Tuning a nanobody against an archaeal GON domain-containing protein

The starting design is a 122-residue nanobody that sits against helices and loops of its target, a GON domain-containing protein from Archaea.

Starting design: EVQLVESGGGVVQPGGSLRLSCAASGFTYSIFQEYWYRQAAGIERELIASIFRDGDIDYADSVKGRFTISRDNSENTMYLQMNSLRAEDTGLYYCVKQITPRGSILGPYEVWGQGTLVTVSS

Target: MKGFSENLIAPCGMNCGICLGFFGYTMSGKKRKSRCIGCNPSGKSCAHLKKFCKKLLKNEIEYCYECSDFPCKQLQKLDSSYRKRYDMSMIENLEYIRDNGMEKFLKNQEEKYKCPKCLGILCVHNGRCYNCNP

Predicted complex (target, then binder):
């Protein structure tokens, strides 16, 4: 399996390559009509942040760590939900990218989310590898 | 090596009740989220109940109000209380847990039990 592409990393710090939508499913488990291809390539937002943030909508910043209000209240709410449910922090991802660069971050993500049984990628929302256990 | 063992399946008449159990064994690990799935013959498996890491619980519409998921952390056991059973509840019921081994850098991954059969028939 190839590693993650930079364009899969959302402005909020979500790695869209480990998201249910990228694997073709909704949060309720239903098969999507079309796969999500990530926030950056599609222009669609799979996180609530892009719907509420004018700086992101106007392309004034590329990633939330570039914002003087980082980490803003909306980002903190999203981050808290993901830490509690999925053991994943958008804020920590953004800080890692800011401090270490995108290339190092992508390699770190490949190691963290590799399937223990095959060459597939683990979904952050359910821990499933859709390569060996679709 | 974590192993999950379901029990409590069987044959029951419509309107009846069953309580399924899922016991986990193995070495030290963290459990993040826990689920029950079911699968009828020829149909895709269905996620029917979840306990999330933060304690939130969610149910599929098909079982809401009839099934109750719970866990007993002192025995490391998860349960599914199934009431008002219907013929369409017939299937193989799997427990699933999202885990990481202690000290691992891996994100949580799912482990599946072998399943316990529930048959609802007259």
């Amino acid at each position: 399996m190839k590693g993650f592409s930079e364009n899969l990393i959302a402005p909020c710090g979500m790695n869209c390559g480990i998201c249910l939508g990228f694997f073709g499913y909704t949060m309720s488990g239903k098969k999507r009509k079309s796969r999500c291809i990530g926030c950056n390539p599609s222009g669609k937002s799979c996180a609530h942040l892009k719907k509420f943030c004018k700086k992101l909508l106007k392309n004034e910043i590329e990633y939330c760590y570039e914002c003087s209000d980082f980490p803003c209240k909306q980002l903190q709410k999203l981050d808290s939900s993901y830490r509690k449910r999925y053991d994943m922090s958008m804020i920590e991802n953004l800080e890692y990218i800011r401090d270490n660069g995108m290339e190092k971050f992508l390699k770190n993500q490949e190691e963290k989310y590799k399937c223990p049984k095959c060459l597939g990628i683990l979904c952050v929302h359910n821990g499933r590898c859709y390569n060996c256990n679709p | 090596e974590v192993q999950l063992v379901e029990s409590g399946g069987g044959v029951v008449q419509p309107g009846g009740s069953l309580r399924l159990s899922c016991a986990a064994s193995g070495f030290t690990y963290s459990i993040f989220q826990e689920y029950w799935y079911r699968q009828a013959a020829g149909i895709e498996r269905e996620l029917i109940a979840s306990i999330f890491r933060d304690g939130d619980i969610d149910y599929a519409d098909s079982v809401k109000g009839r099934f109750t998921i719970s866990r007993d952390n002192s025995e490391n056991t998860m349960y599914l209380q199934m009431n008002s059973l219907r013929a369409e509840d017939t299937g193989l019921y799997y427990c699933v847990k999202q885990i990481t081994p202690r000290g691992s850098i891996l994100g949580p991954y799912e482990v599946w039990g072998q399943g316990t059969l529930v048959t609802v028939s007259s």

All structures and outcomes here come from computation, so no verdict reflects a measured affinity. Numbering is sequential along each chain and follows no antibody scheme.

The binder's CDR1 and CDR2 loops gather around the target stretch from R83 to D87, where two binder aspartates pair with R85. CDR3 reaches target K112, P116, L122 and the loop from N126 to R128. From the binder's framework, Y37 hydrogen-bonds to target R128, and R45 to target N133 and P134.

1. What does the swap D54L do in CDR2, where binder D54 rests against target K84 and forms a salt bridge with R85? Result: The variant is predicted to bind far worse, and it cannot be placed reliably on the target. Leucine is uncharged, so losing the salt bridge is the likely cause.

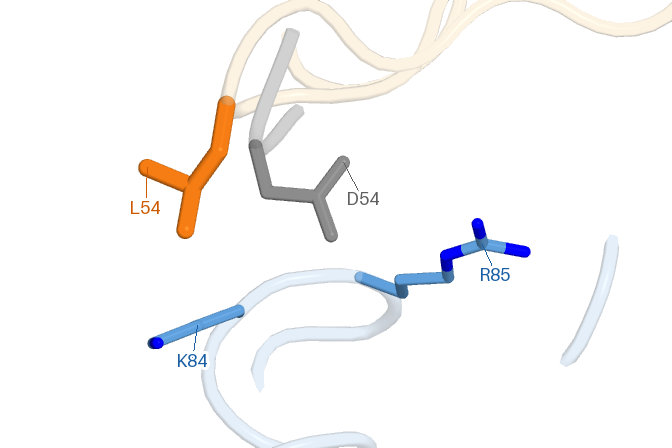
D54L is overlaid on the parent's pose near target K84 and R85, with the old side chain gray, the new one orange and target residues blue. Each close-up shows one of several predicted models, with close polar atoms joined by dashes; some don't hold up in repeat predictions, and the text doesn't count them.

2. How does E110T fare in CDR3? Binder E110 lies against target G127 and R128, with a backbone hydrogen bond to the first, a salt bridge to the second and another hydrogen bond to N133. Result: The modelled interaction gets much weaker, leaving no dependable pose. Threonine is short and neutral, and probably cannot replace glutamate's hold on R128.

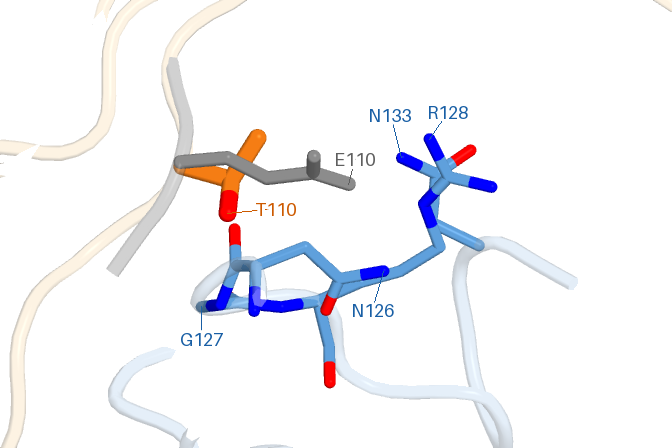
E110T is overlaid on the parent's pose near target N126, G127, R128 and N133.

3. What happens when Q33G, D54G and D56E come together? Binder Q33 touches target Y86 and hydrogen-bonds to the R85 backbone, while both aspartates pair with R85 and D54 also meets K84. Result: The combination is predicted to impair binding severely, and its placement is uncertain. The glycines plausibly strip away the grip around R85, though no single swap can be blamed.

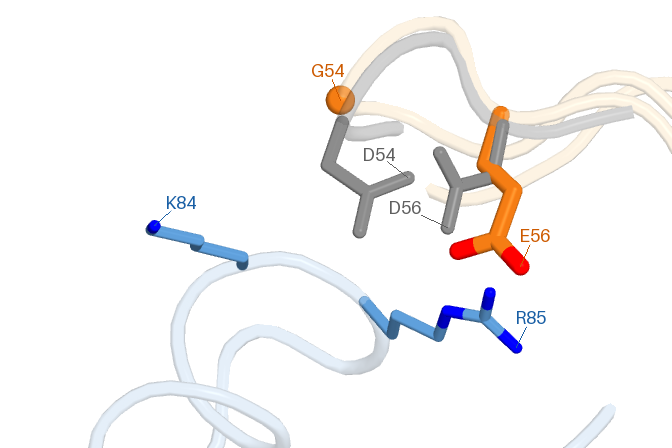
D56E and D54G are overlaid on the parent's pose near target K84 and R85.

4. Does I105T matter, given that binder I105 in CDR3 only grazes target K112? Result: The variant outperforms the parent sequence in silico and takes its place. T105 grazes K112 just as lightly, so the contacts do not explain the gain.

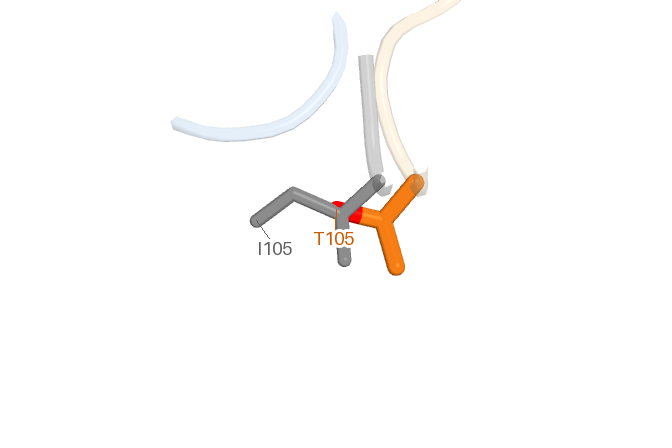
I105T is shown with no target residue close enough to draw.

5. What about Y35E in CDR1, where binder Y35 just brushes target H125 and N126? Result: This swap is predicted to be strongly deleterious, and no trustworthy pose emerges. One possibility is that a negative charge is costly to bury beside this loop.

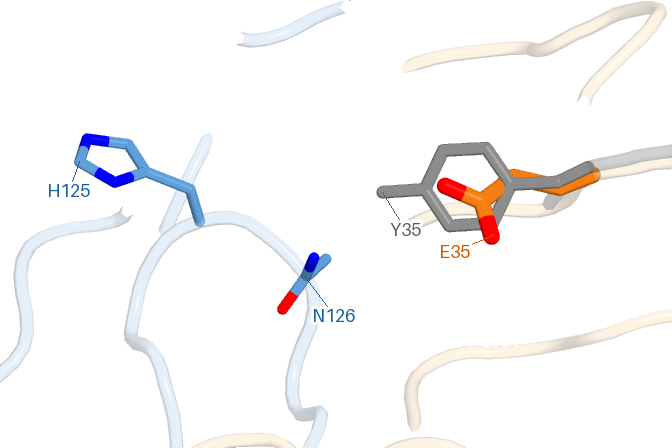
Y35E is shown with target H125 and N126.

6. How does Y35T compare with the parent sequence, whose tyrosine makes that same faint contact with target H125 and N126? Result: The variant is predicted to bind better, and T35 is carried forward. Threonine makes no lasting target contact. Elsewhere, binder Q33 moves its hydrogen bond from the backbone of target R85 to that of H125, binder P108 gains contact with target D87, and binder Q33 and R53 stop leaning on R85. A small, neutral residue may let its neighbours settle differently.

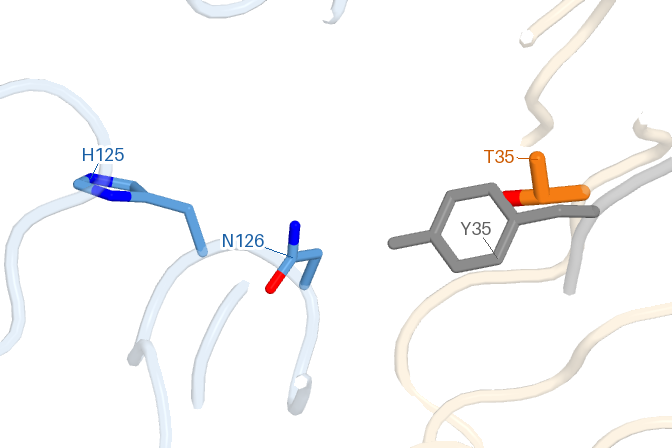
Y35T is shown with target H125 and N126.

7. What follows from the charge reversal R53E in CDR2, where binder R53 now lies against target K84? Result: The variant underperforms by a wide margin in silico and has no reliable pose. Although K84 is positive, a glutamate here may be repelled by binder D54 and D56, or by target D87, which pairs with R53 in the starting design.

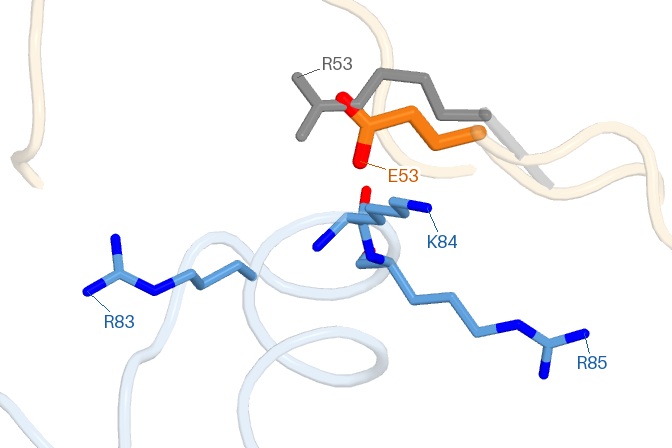
R53E is overlaid on the parent's pose near target R83, K84 and R85.

8. What is the joint effect of D54A, P108I and E110N? Binder D54 pairs with target R85, P108 touches target D87, and E110 engages target G127, R128 and N133. Result: Predicted binding is far worse, with the pose unresolved. Removing both acidic partners of the target's arginines is a likely reason, consistent with the earlier single swaps. The part played by P108I is unknown.

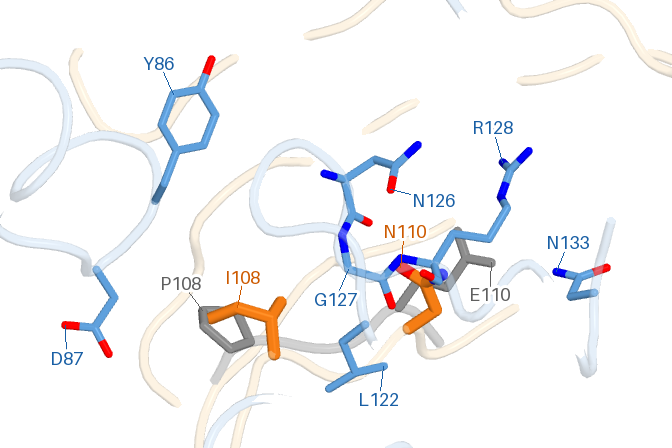
E110N and P108I are overlaid on the parent's pose near target residues including D87, G127, R128 and N133.

9. How does the interface respond to Q98V in CDR3, where binder Q98 sits against target N126 and G127? Result: The modelled interaction gets stronger, and V98 joins the parent sequence. Valine keeps only the N126 contact. A compact nonpolar side chain may fit here without the cost of burying an amide.

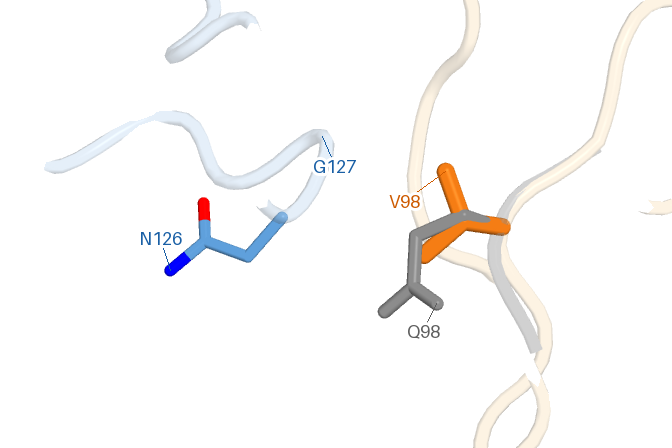
Q98V is shown with target N126 and G127.

10. What does G107L do in CDR3, where binder G107 shares a backbone hydrogen bond with target K112? Result: The swap is predicted to impair binding greatly, and the binder finds no convincing position. Glycine probably allows a close approach or a backbone shape that leucine cannot match.

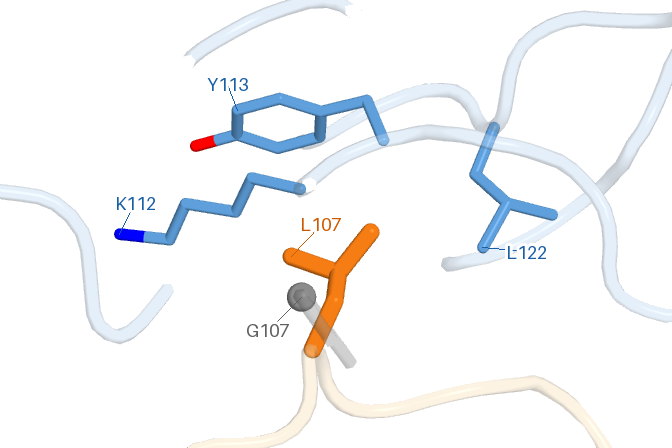
G107L is shown with target K112, Y113 and L122.

11. What comes of adding a hydroxyl with F32Y in CDR1, where binder F32 rests on target R85 and D87? Result: The swap is predicted to be neutral, so F32 stays. Y32 keeps both contacts, touches Y86 and hydrogen-bonds to D87. The new bond may only repay the cost of pulling those polar groups away from water.

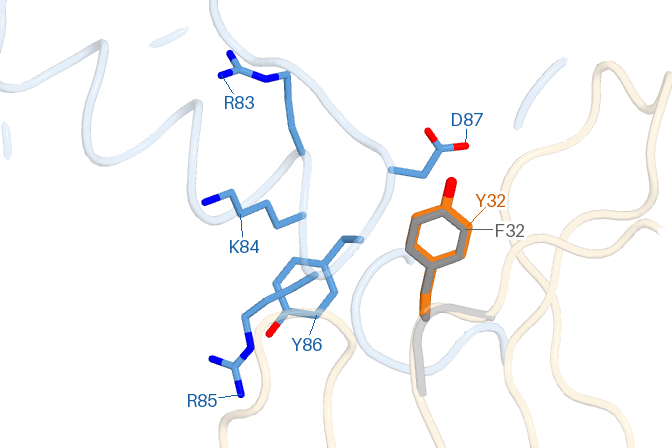
F32Y is shown with the target stretch from R83 to D87.

12. What if F32Y is joined by F52L and V98Y? Binder F32 touches target R85 and D87, F52 in CDR2 leans on R85, and V98 meets target N126. Result: This variant is predicted to bind far worse. Y32 again hydrogen-bonds to D87, and L52 still touches R85. Y98 spreads across target Y86 and V124 to G127, bonding to the V124 backbone. Since F32Y alone is neutral, crowding at 98 or the loss of the ring at 52 is the likelier cause, but the two cannot be separated.

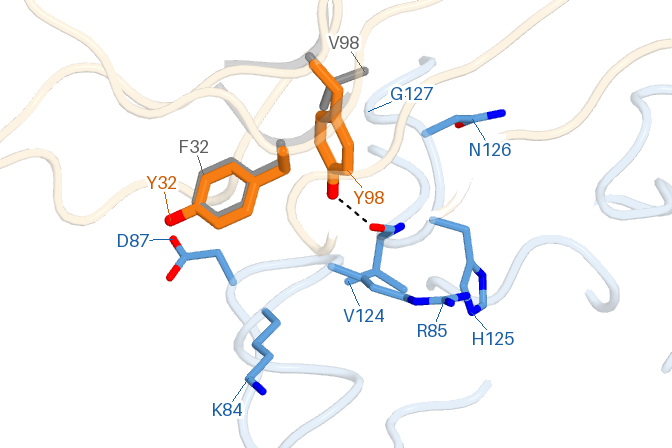
V98Y and F32Y are shown with target K84, R85, D87 and V124 to G127.

13. What comes of removing a hydroxyl with Y109F in CDR3, where binder Y109 covers target P116 and L122? Result: The modelled interaction is about the same, and the parent sequence is unchanged. F109 keeps the L122 contact but not the one with P116. The hydroxyl seems dispensable on this nonpolar patch.

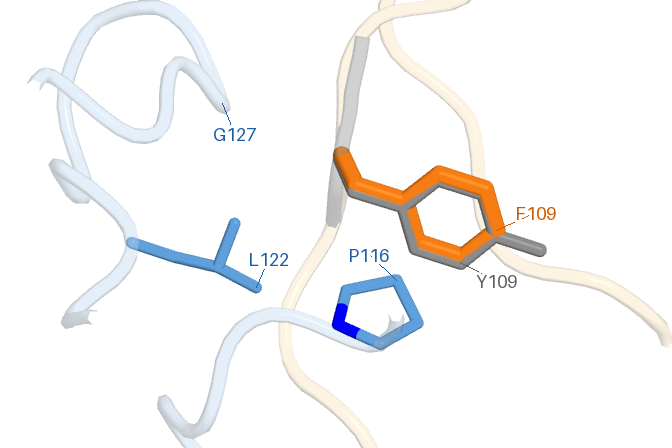
Y109F is shown with target P116, L122 and G127.

14. How do T35Y, T100R and Y109F fare together? Binder T35 has no stable target contact, T100 in CDR3 only skims target D87, and Y109 covers target P116 and L122. Result: The set is predicted to be beneficial, and all three swaps are carried forward. R100 forms a salt bridge with D87, F109 touches P116 and L122, and Y35 brushes target H125 and N126. Binder Q33 regains its bond to the target R85 backbone, and binder L106 meets target K114. The new charge pair is a plausible source of the gain, but no variant isolates it.

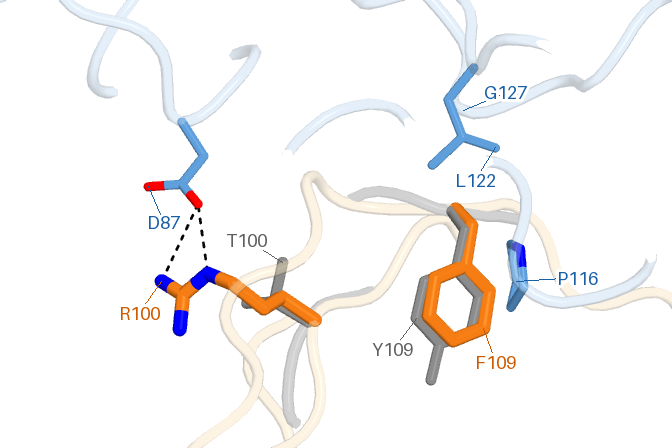
Y109F and T100R are shown with target D87, P116, L122 and G127.

15. What does F32N do, replacing the binder ring that rests on target R85 and D87? Result: The variant underperforms in silico and is not kept. N32 touches only D87. Binder R53 gains contacts with target R83, R85 and D87, but binder Q33 loses its bond to R85, and binder D56 and P108 no longer fit snugly against R85 and D87, respectively. With tyrosine tolerated here, this suggests that an aromatic ring helps organize the patch.

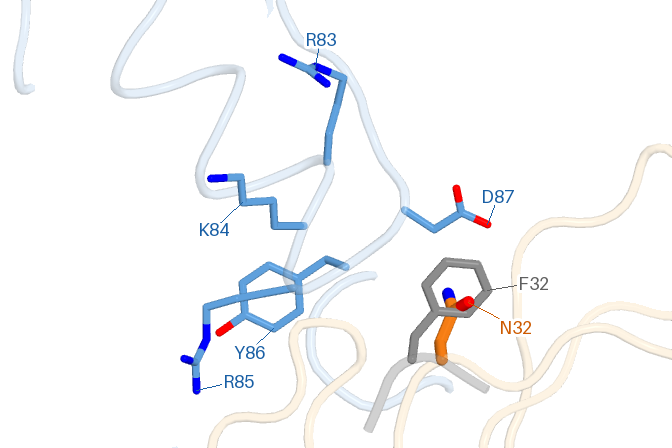
F32N is shown with the target stretch from R83 to D87.

The best design overall is variant 14, which is predicted to bind far better than the start and has a confidently modelled interface. It differs from the start by Q98V, T100R, I105T and Y109F, with position 35 back at tyrosine.

Final design: EVQLVESGGGVVQPGGSLRLSCAASGFTYSIFQEYWYRQAAGIERELIASIFRDGDIDYADSVKGRFTISRDNSENTMYLQMNSLRAEDTGLYYCVKVIRPRGSTLGPFEVWGQGTLVTVSS

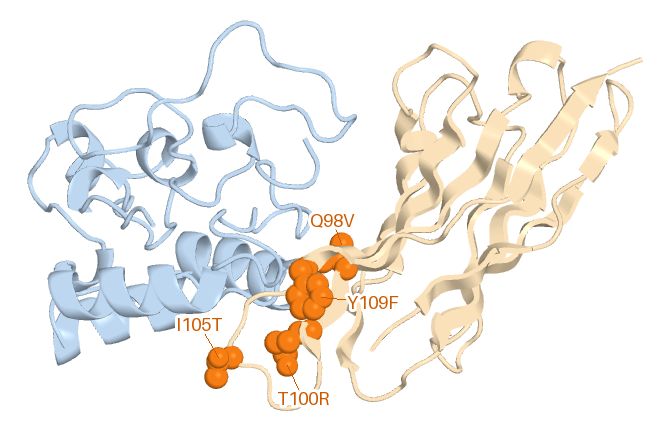
The final complex is shown with the target pale blue, the binder pale orange and the side chains that differ from the start as orange spheres.

Against this target, the predictions favor complementary charges: binder D54 and D56 at target R85, binder E110 at target R128, and probably binder R100 at target D87. They also favor an aromatic ring at binder position 32, either tyrosine or phenylalanine at 109, compact valine at 98, threonine at 105 and glycine at 107. Position 35 accepts tyrosine or threonine. Binder Q33 and F52 flank target R85, and framework Y37 and R45 add hydrogen bonds, though none of these four is tested alone.

The predictions disfavor removing the acids at binder positions 54 and 110, placing glutamate at 35 or 53, and adding bulk at 107 or possibly 98. Extra contacts alone are no guarantee of better predicted binding.